The target is an ArsR-type helix-turn-helix domain protein from Eubacteriales. Its site is mostly helical, with basic side chains and a small nonpolar patch on one side and acidic residues and alanines on the other. A 69-residue minibinder meets it with a beta sheet.

Target sequence: MARTIDLEERKQFRVLLNPVRQDIIHLLRRAGRPMTANTVAEKMLLSPSAAQSHLNKLEELGVVELGVYTAPDGRQATYYRLADVEIRLCLGRKDGFQGEREALAAQLVDGTFRGVLHAASQCGEPEQQEDLQFLFGALHLKPEERAELLGLIDGYLRTHSVPEGGVEHWEYVLMAYRADEE

Starting binder: MIKITYKEDKEEDFFELIIEKGDRKLLVIGFEEDDEYYFNVTKDGFLWANIRNSKEKLAEAILEFLEED

Computed backbone of the complex, before any changes:
Amino acid sequence: MARTIDLEERKQFRVLLNPVRQDIIHLLRRAGRPMTANTVAEKMLLSPSAAQSHLNKLEELGVVELGVYTAPDGRQATYYRLADVEIRLCLGRKDGFQGEREALAAQLVDGTFRGVLHAASQCGEPEQQEDLQFLFGALHLKPEERAELLGLIDGYLRTHSVPEGGVEHWEYVLMAYRADEE
Amino acid sequence: MIKITYKEDKEEDFFELIIEKGDRKLLVIGFEEDDEYYFNVTKDGFLWANIRNSKEKLAEAILEFLEED
């Protein structure tokens, strides 16, 4: 089960709002494997020291973790991977960080939406709609039905967030709100 | 009418600028890190730009927003 990190301090928002670090998170997520800082630097077109600095900040936040690999010949290398954590934006919280929460939300939505449009542009055949999903509509739920649905979604997402070989990689943003007129 | 709200945290090298024009809103989050500066610009709830090391591009984005109807 993934740990949870609630975003509630300016330092956390600064780490995540940096677009270079968002790209590094995406790189690590797509790779599904640990990477050394030099590999991150190469793929991101950064100096080794810049890549290391970014990785240190992501590790300090808790979204990246490091490990040490010792080869059979005794050589050691430090590698980085995404930690098994759920980052909670806490978008409705009243604590003076509403601007930062909105900015980060906008960035996450933009990244996923661009990914969906890119996937659509790569489809060679209409029946390959399985490579993307875009759902919109309205739900009419009793409170207990809402809790059941959200519980099923949360439970499934939390148990399938760890990278493994032989599986598909998907990116998502789920947004919904109560739209009653009150 | 134009309403401008600005706040900063000098210890964190951080600022927030909100420009409201009618029901329109521009949100700028600025911060400095490792001798570079970044501006995250959100227009009406959508990411509009991530600007790096260019106060000129930030000024252009603000002017463009102010000139819109």
């Amino acid at each position: 089960m993934a740990r949870t990190i609630d975003l509630e301090e300016r330092k956390q928002f600064r780490v995540l709002l940096n677009p270079v670090r968002q790209d590094i998170i995406h790189l690590l997520r797509r790779a599904g494997r640990p990477m050394t800082a030099n590999t991150v630097a190469e793929k991101m077109l950064l100096s080794p020291s810049a890549a290391q600095s970014h990785l240190n900040k992501l590790e300090e936040l808790g979204v990246v973790e490091l490990g040490v690999y010792t080869a059979p010949d005794g050589r050691q290398a430090t590698y980085y991977r995404l930690a098994d954590v759920e980052i909670r934006l806490c978008l409705g919280r009243k604590d003076g960080f509403q601007g930062e929460r909105e900015a980060l939300a906008a960035q996450l939505v933009d990244g996923t939406f661009r990914g969906v449009l890119h996937a659509a542009s790569q489809c060679g055949e209409p029946e390959q709609q399985e490579d993307l999903q875009f759902l919109f509509g309205a739900l009419h739920l009793k409170p207990e039905e809402r809790a059941e649905l959200l519980g099923l979604i949360d439970g499934y997402l939390r148990t399938h967030s760890v990278p493994e070989g032989g599986v598909e990689h998907w990116e998502y943003v789920l947004m919904a709100y109560r739209a009653d007129e009150e | 009418m134009i309403k401008i709200t600005y706040k900063e945290d000098k210890e964190e090298d951080f600022f927030e600028l909100i420009i409201e024009k009618g029901d329109r809103k521009l949100l700028v989050i600025g911060f400095e890190e490792d001798d570079e500066y970044y501006f995250n610009v959100t227009k009406d709830g959508f990411l509009w730009a991530n600007i790096r090391n260019s106060k000129e591009k930030l000024a252009e984005a603000i002017l463009e927003f102010l000139e819109e109807d």

Every structure and every effect on binding here is a computational call, not a measurement. Each design makes swaps in the binder and is compared with the baseline, the best design so far.

The first design is K7Q/E12Q/K25Y. Binder Lys7 hydrogen-bonds to the backbone of target Gly96, loop residue Glu12 contacts target Arg10 and Arg14, and Lys25 forms a salt bridge with target Glu102. The variant is predicted to perform on par with the baseline, which stays. Gln7 loses its hydrogen bond, Gln12 keeps the old contacts, and Tyr25 hydrogen-bonds to Glu102, so these charges seem replaceable, at least together.

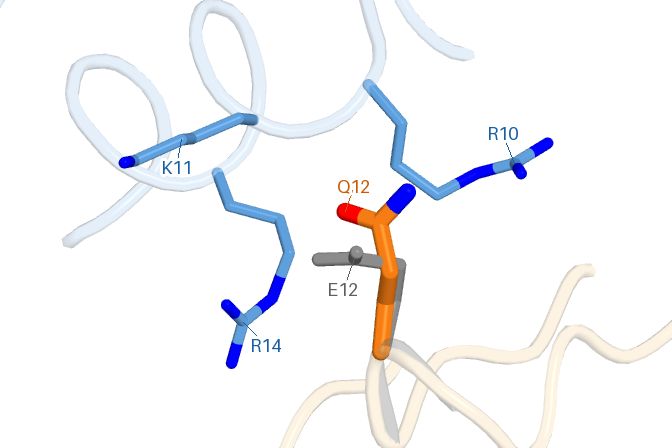
E12Q beside target Arg10, Lys11 and Arg14, with the old side chain gray, the new one orange and target residues blue. Only one of the repeated predictions is pictured each time, with dashes for its possible hydrogen bonds; only those that persist from model to model count as bonds in the text.

D9S/K25A/E33A removes the charges that pair binder Asp9 with target Arg10, Lys25 with target Glu102, and Glu33 with target Arg21 and Lys57. Following these swaps, the binder is expected to bind far less tightly. No reliable complex emerges. Lost charge pairing is a plausible cause, though no swap can be singled out.

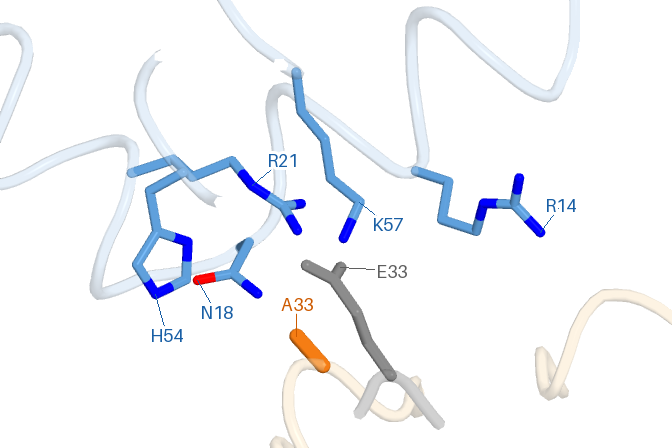
E33A with target Arg14, Asn18, Arg21, His54 and Lys57.

Y38Q/N50Y changes neighboring binder strands, where Tyr38 rests against target Asn18 and Pro19, and Asn50 against Pro19. On this prediction, binding would be much weaker. Tyr50 still meets Pro19, but Gln38 only grazes Asn18. The missing ring at 38 may be responsible, although the bulkier 50 could contribute.

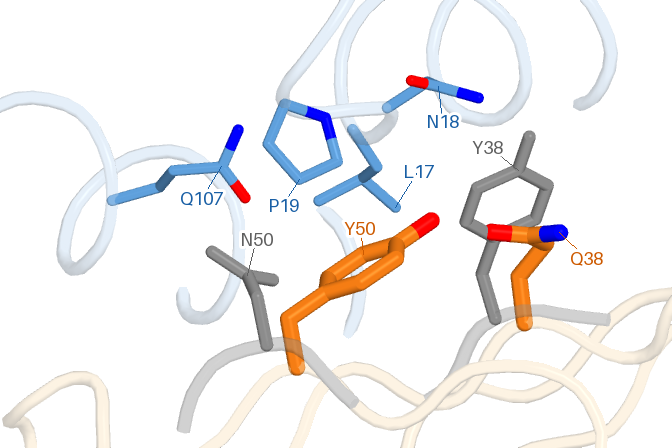
Y38Q/N50Y with target Leu17, Asn18, Pro19 and Gln107.

K25A/I29Q alters the binder's third strand, where Lys25 pairs with target Glu102 and Ile29 lies against target Glu100. Taken together, the swaps are predicted to loosen binding greatly. The complex cannot be modelled with confidence, perhaps because a charge pair and a nonpolar contact go at once.

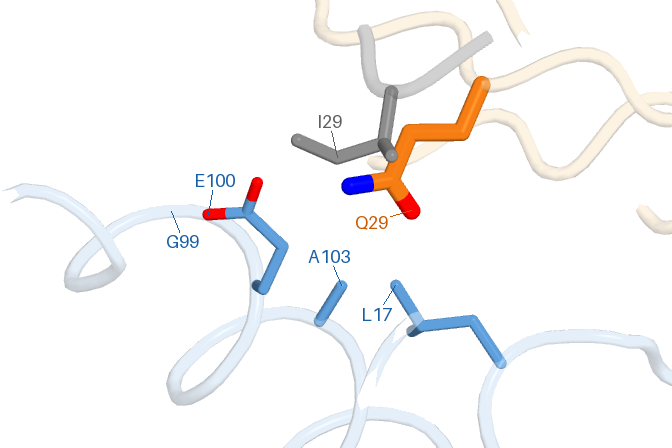
I29Q with target Leu17, Gly99, Glu100 and Ala103.

I29L/L47F changes binder Ile29, against target Glu100, and fifth-strand Leu47, against target Ala106 and Asp110. Under these swaps, computed affinity moves upward, and this becomes the baseline. Leu29 also reaches target Leu17, Phe47 adds target Gln107, and binder Glu33 gains a hydrogen bond to target Asn18. Fuller nonpolar packing probably helps, from either swap or both.

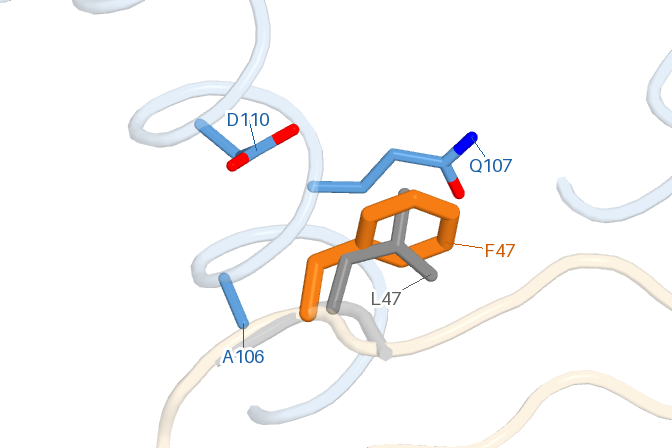
L47F with target Ala106, Gln107 and Asp110.

E33F replaces the binder glutamate that bonds with target Asn18, Arg21 and Lys57. The binder bearing it is predicted to stick far worse than the baseline. Phe33 lies against target Arg21, Ser53, His54 and Lys57, but the salt bridges are gone, including that of binder Asp34 to Lys57. Packing apparently cannot replace negative charge in this basic patch.

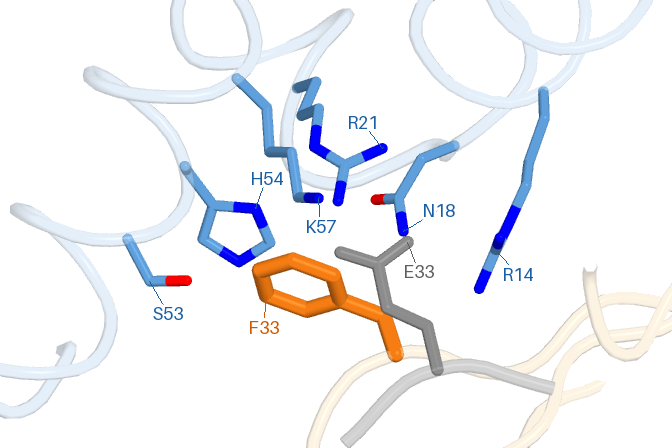
E33F with target Arg21, Ser53, His54 and Lys57.

L29F enlarges the binder leucine touching target Leu17 and Glu100. In the model, the variant performs about as well as the baseline, so leucine stays. The ring additionally reaches target Gly99 and Ala103, while binder Asp34 loses its salt bridge. There seems to be room here, but no net reward for filling it.

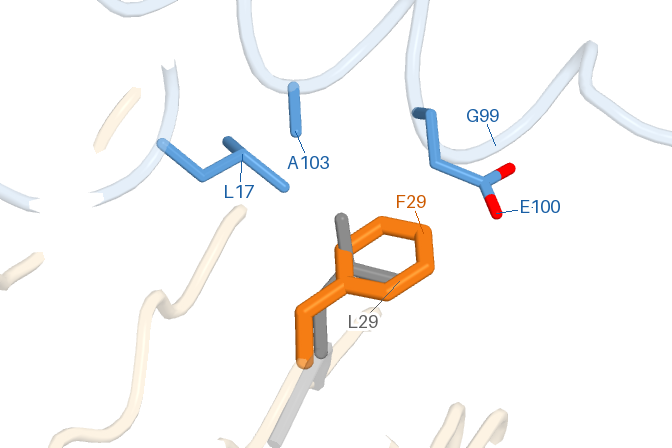
L29F with target Leu17, Gly99, Glu100 and Ala103.

E33Y/N40E changes binder Glu33, paired with target Arg21 and Lys57, and Asn40, which hydrogen-bonds to target Gln107. Following these swaps, much looser binding is expected. No trustworthy arrangement is found. Losing the charge at 33 could suffice, leaving the effect of Glu40 unknown.

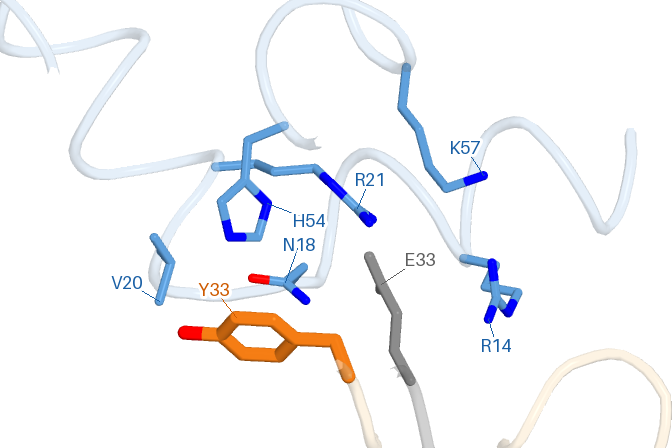
E33Y with target Asn18, Arg21, His54 and Lys57.

E33L puts an aliphatic side chain in place of that same salt-bridging glutamate. On this prediction, it would make binding far weaker. Leu33 touches only target Asn18. With both leucine and phenylalanine costly as single swaps, the missing carboxylate is the likely explanation.

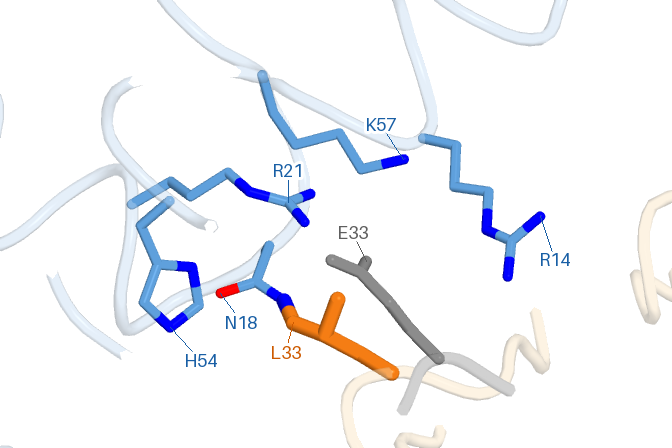
E33L with target Asn18, Arg21 and Lys57.

Y38W enlarges the binder's fourth-strand tyrosine, which in this baseline rests on target Pro19. Taken alone, the swap may well tighten binding, by the model's estimate, and it joins the baseline. Trp38 spans target Arg14, Leu17, Asn18 and Pro19 and hydrogen-bonds to the Leu17 backbone. Binder Phe31 gains contact with Arg14, and binder Arg52 with Pro19. The indole probably suits this patch by offering both a broad face and a hydrogen-bond donor.

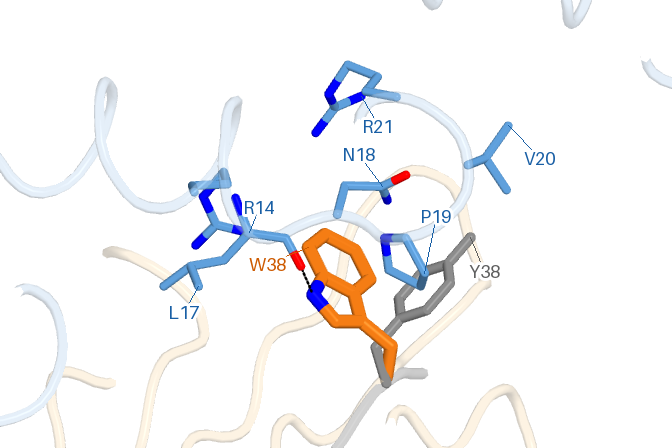
Y38W with target Arg14, Leu17, Asn18 and Pro19.

D13S changes a second-strand binder residue that meets target Arg14 through a backbone hydrogen bond. Under this swap, predicted affinity hardly moves, and the baseline stands. Ser13 only brushes Arg14, suggesting that the aspartate contributes little.

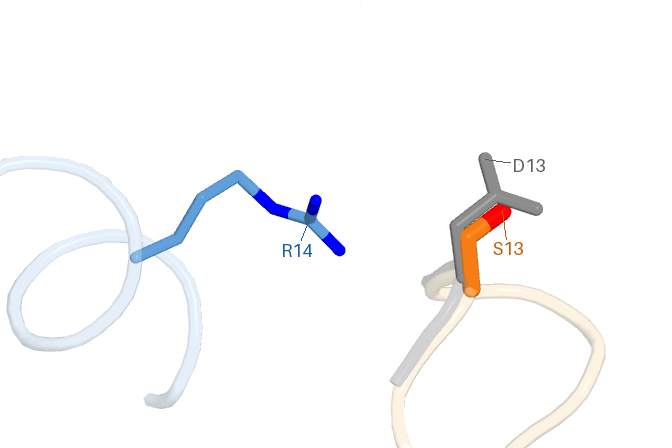
D13S with target Arg14.

E16H replaces a binder glutamate lying close to the like charge of target Glu100. The binder bearing it is expected to stick worse than the baseline. His16 hydrogen-bonds to target Arg10 and Glu100, which looks favorable, but binder Phe31 and Trp38 lose target Arg14, and Lys7 loses its hydrogen bond. Those shifts may outweigh the local gain.

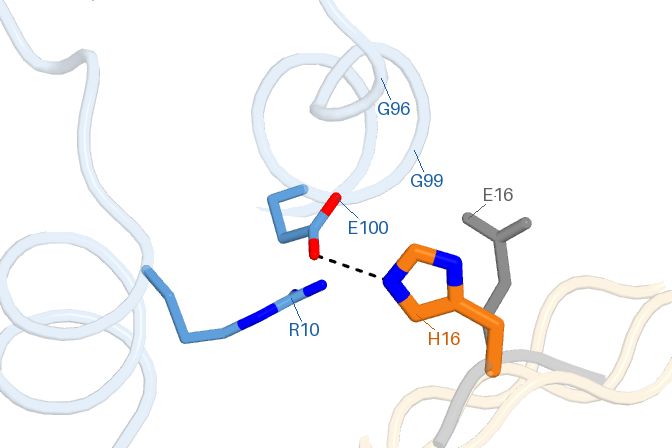
E16H with target Arg10, Gly96, Gly99 and Glu100.

F31L/G45M changes binder Phe31, against target Arg14 and Leu17, and loop residue Gly45, which skims target Glu102 and Ala106. The variant is predicted to perform far worse than the baseline. Leu31 keeps the same partners and Met45 adds little, but binder Trp38 loses Arg14 and Leu17. The ring at 31 may support the tryptophan, or the loop may need glycine's flexibility.

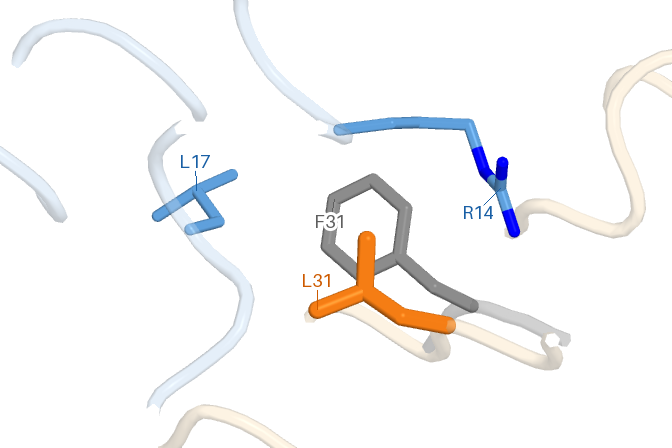
F31L with target Arg14 and Leu17.

E12T/F14I/F47Q alters binder Glu12, against target Arg10 and Arg14; Phe14, against target Arg10 and Glu100; and Phe47, against target Ala106, Gln107 and Asp110. Following these swaps, the binder is expected to hold far less tightly. Thr12 loses the backbone hydrogen bond to Arg14, Ile14 shifts onto that arginine, and Gln47 keeps the old partners. Lost aromatic surface could matter, but the swaps cannot be separated.

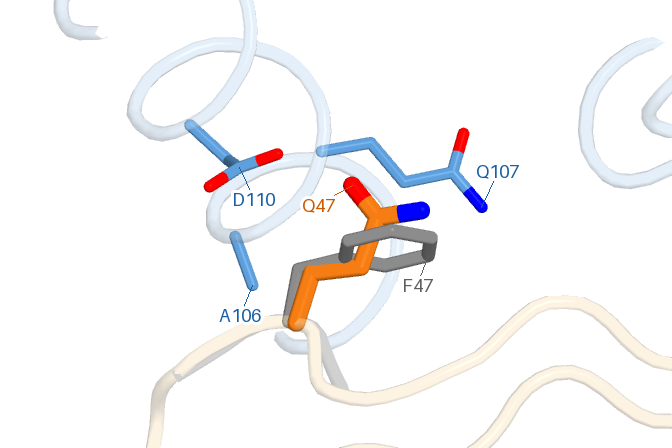
F47Q with target Ala106, Gln107 and Asp110.

F14Y/W38E changes binder Phe14, beside target Arg10 and Glu100, and Trp38, which covers the patch around target Leu17. On this prediction, binding would be much weaker. Tyr14 keeps its contacts and adds a hydrogen bond to Glu100, whereas Glu38 scarcely reaches target Pro19. Losing the indole is the likelier cause.

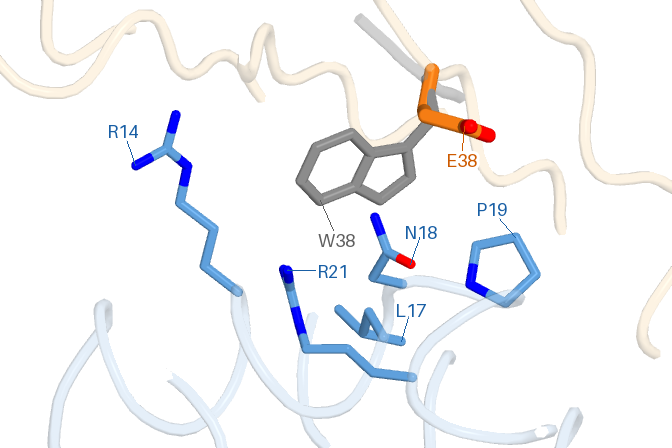
W38E with target Arg14, Leu17, Asn18, Pro19 and Arg21.

K25N/F31T/R52A shortens binder Lys25, paired with target Glu102; Phe31, on target Arg14 and Leu17; and Arg52, on target Pro19. Taken together, the swaps are computed to weaken binding greatly. Asn25 and Ala52 make no lasting contact, and Thr31 only grazes Arg14. The shorter side chains probably leave too much of the site uncovered.

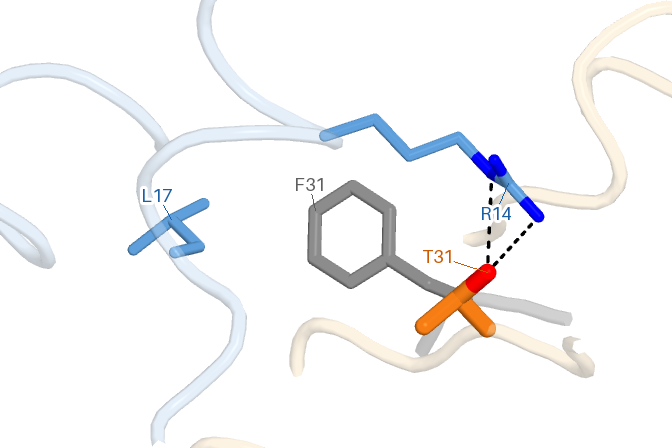
F31T with target Arg14 and Leu17.

F14M/K25P replaces binder Phe14, against target Arg10 and Glu100, and Lys25, the partner of target Glu102. Under these swaps, modelled affinity moves downward. Met14 trades Glu100 for target Arg14, Pro25 makes no stable contact, and binder Trp38 loses packing against Arg14 and target Leu17. Proline may also distort the strand.

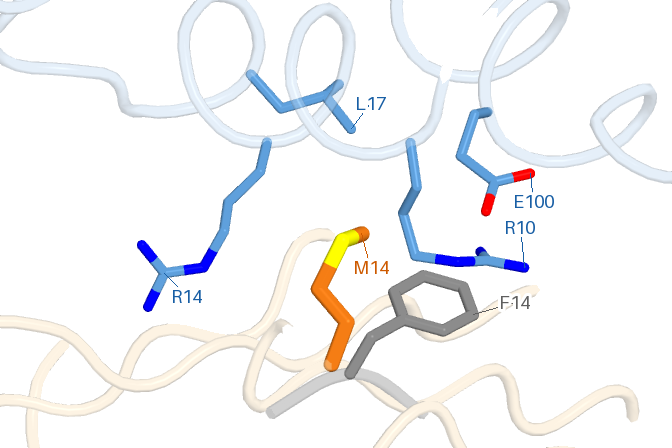
F14M with target Arg10, Arg14, Leu17 and Glu100.

K25R/T42L/N50D changes binder Lys25, paired with target Glu102; fourth-strand Thr42, just within reach of target Ala103 and Ala106; and Asn50, on target Pro19. The binder bearing these swaps is predicted to stick better and becomes the baseline. Arg25 keeps the salt bridge, Leu42 settles against Glu102 and both alanines, and Asp50 adds a hydrogen bond to target Gln107. Binder Asn40 turns from Gln107 to the backbone of target Leu17. Covering the alanines plausibly helps, though no swap is tested alone.

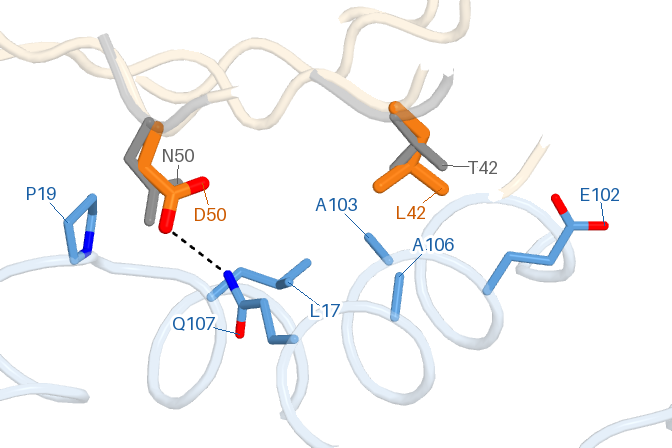
T42L/N50D with target Leu17, Pro19, Glu102, Ala103, Ala106 and Gln107.

This last design is the best overall, carrying K25R/I29L/Y38W/T42L/L47F/N50D. It is predicted to bind far better than the starting binder, with a confidently modelled interface.

Final binder: MIKITYKEDKEEDFFELIIEKGDRRLLVLGFEEDDEYWFNVLKDGFFWADIRNSKEKLAEAILEFLEED

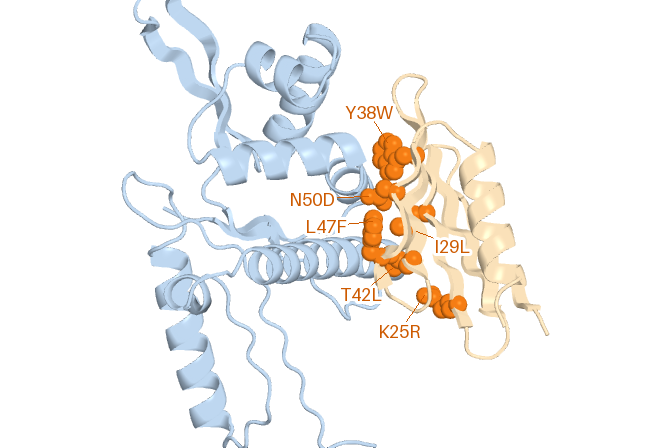
The whole final complex, with the target pale blue, the binder pale orange and side chains that differ from the start as orange spheres.

The predictions most clearly favor glutamate at binder position 33, facing target Arg21 and Lys57, and tryptophan at 38, over target Arg14, Leu17, Asn18 and Pro19. Leucine and phenylalanine serve about equally at 29. On evidence from combined swaps, they also favor phenylalanine at binder 14 and 31, leucine at 42 and phenylalanine at 47 along the target's alanine-bearing helix, aspartate at 50 near target Gln107, and a long side chain at 25 able to bond with target Glu102.

They argue against uncharged residues at binder 33, glutamine or glutamate at 38, and shrinking the aromatic side chains. Added contacts alone are a poor guide: histidine at binder 16 gains hydrogen bonds and removes an apparent charge clash, yet lowers predicted affinity.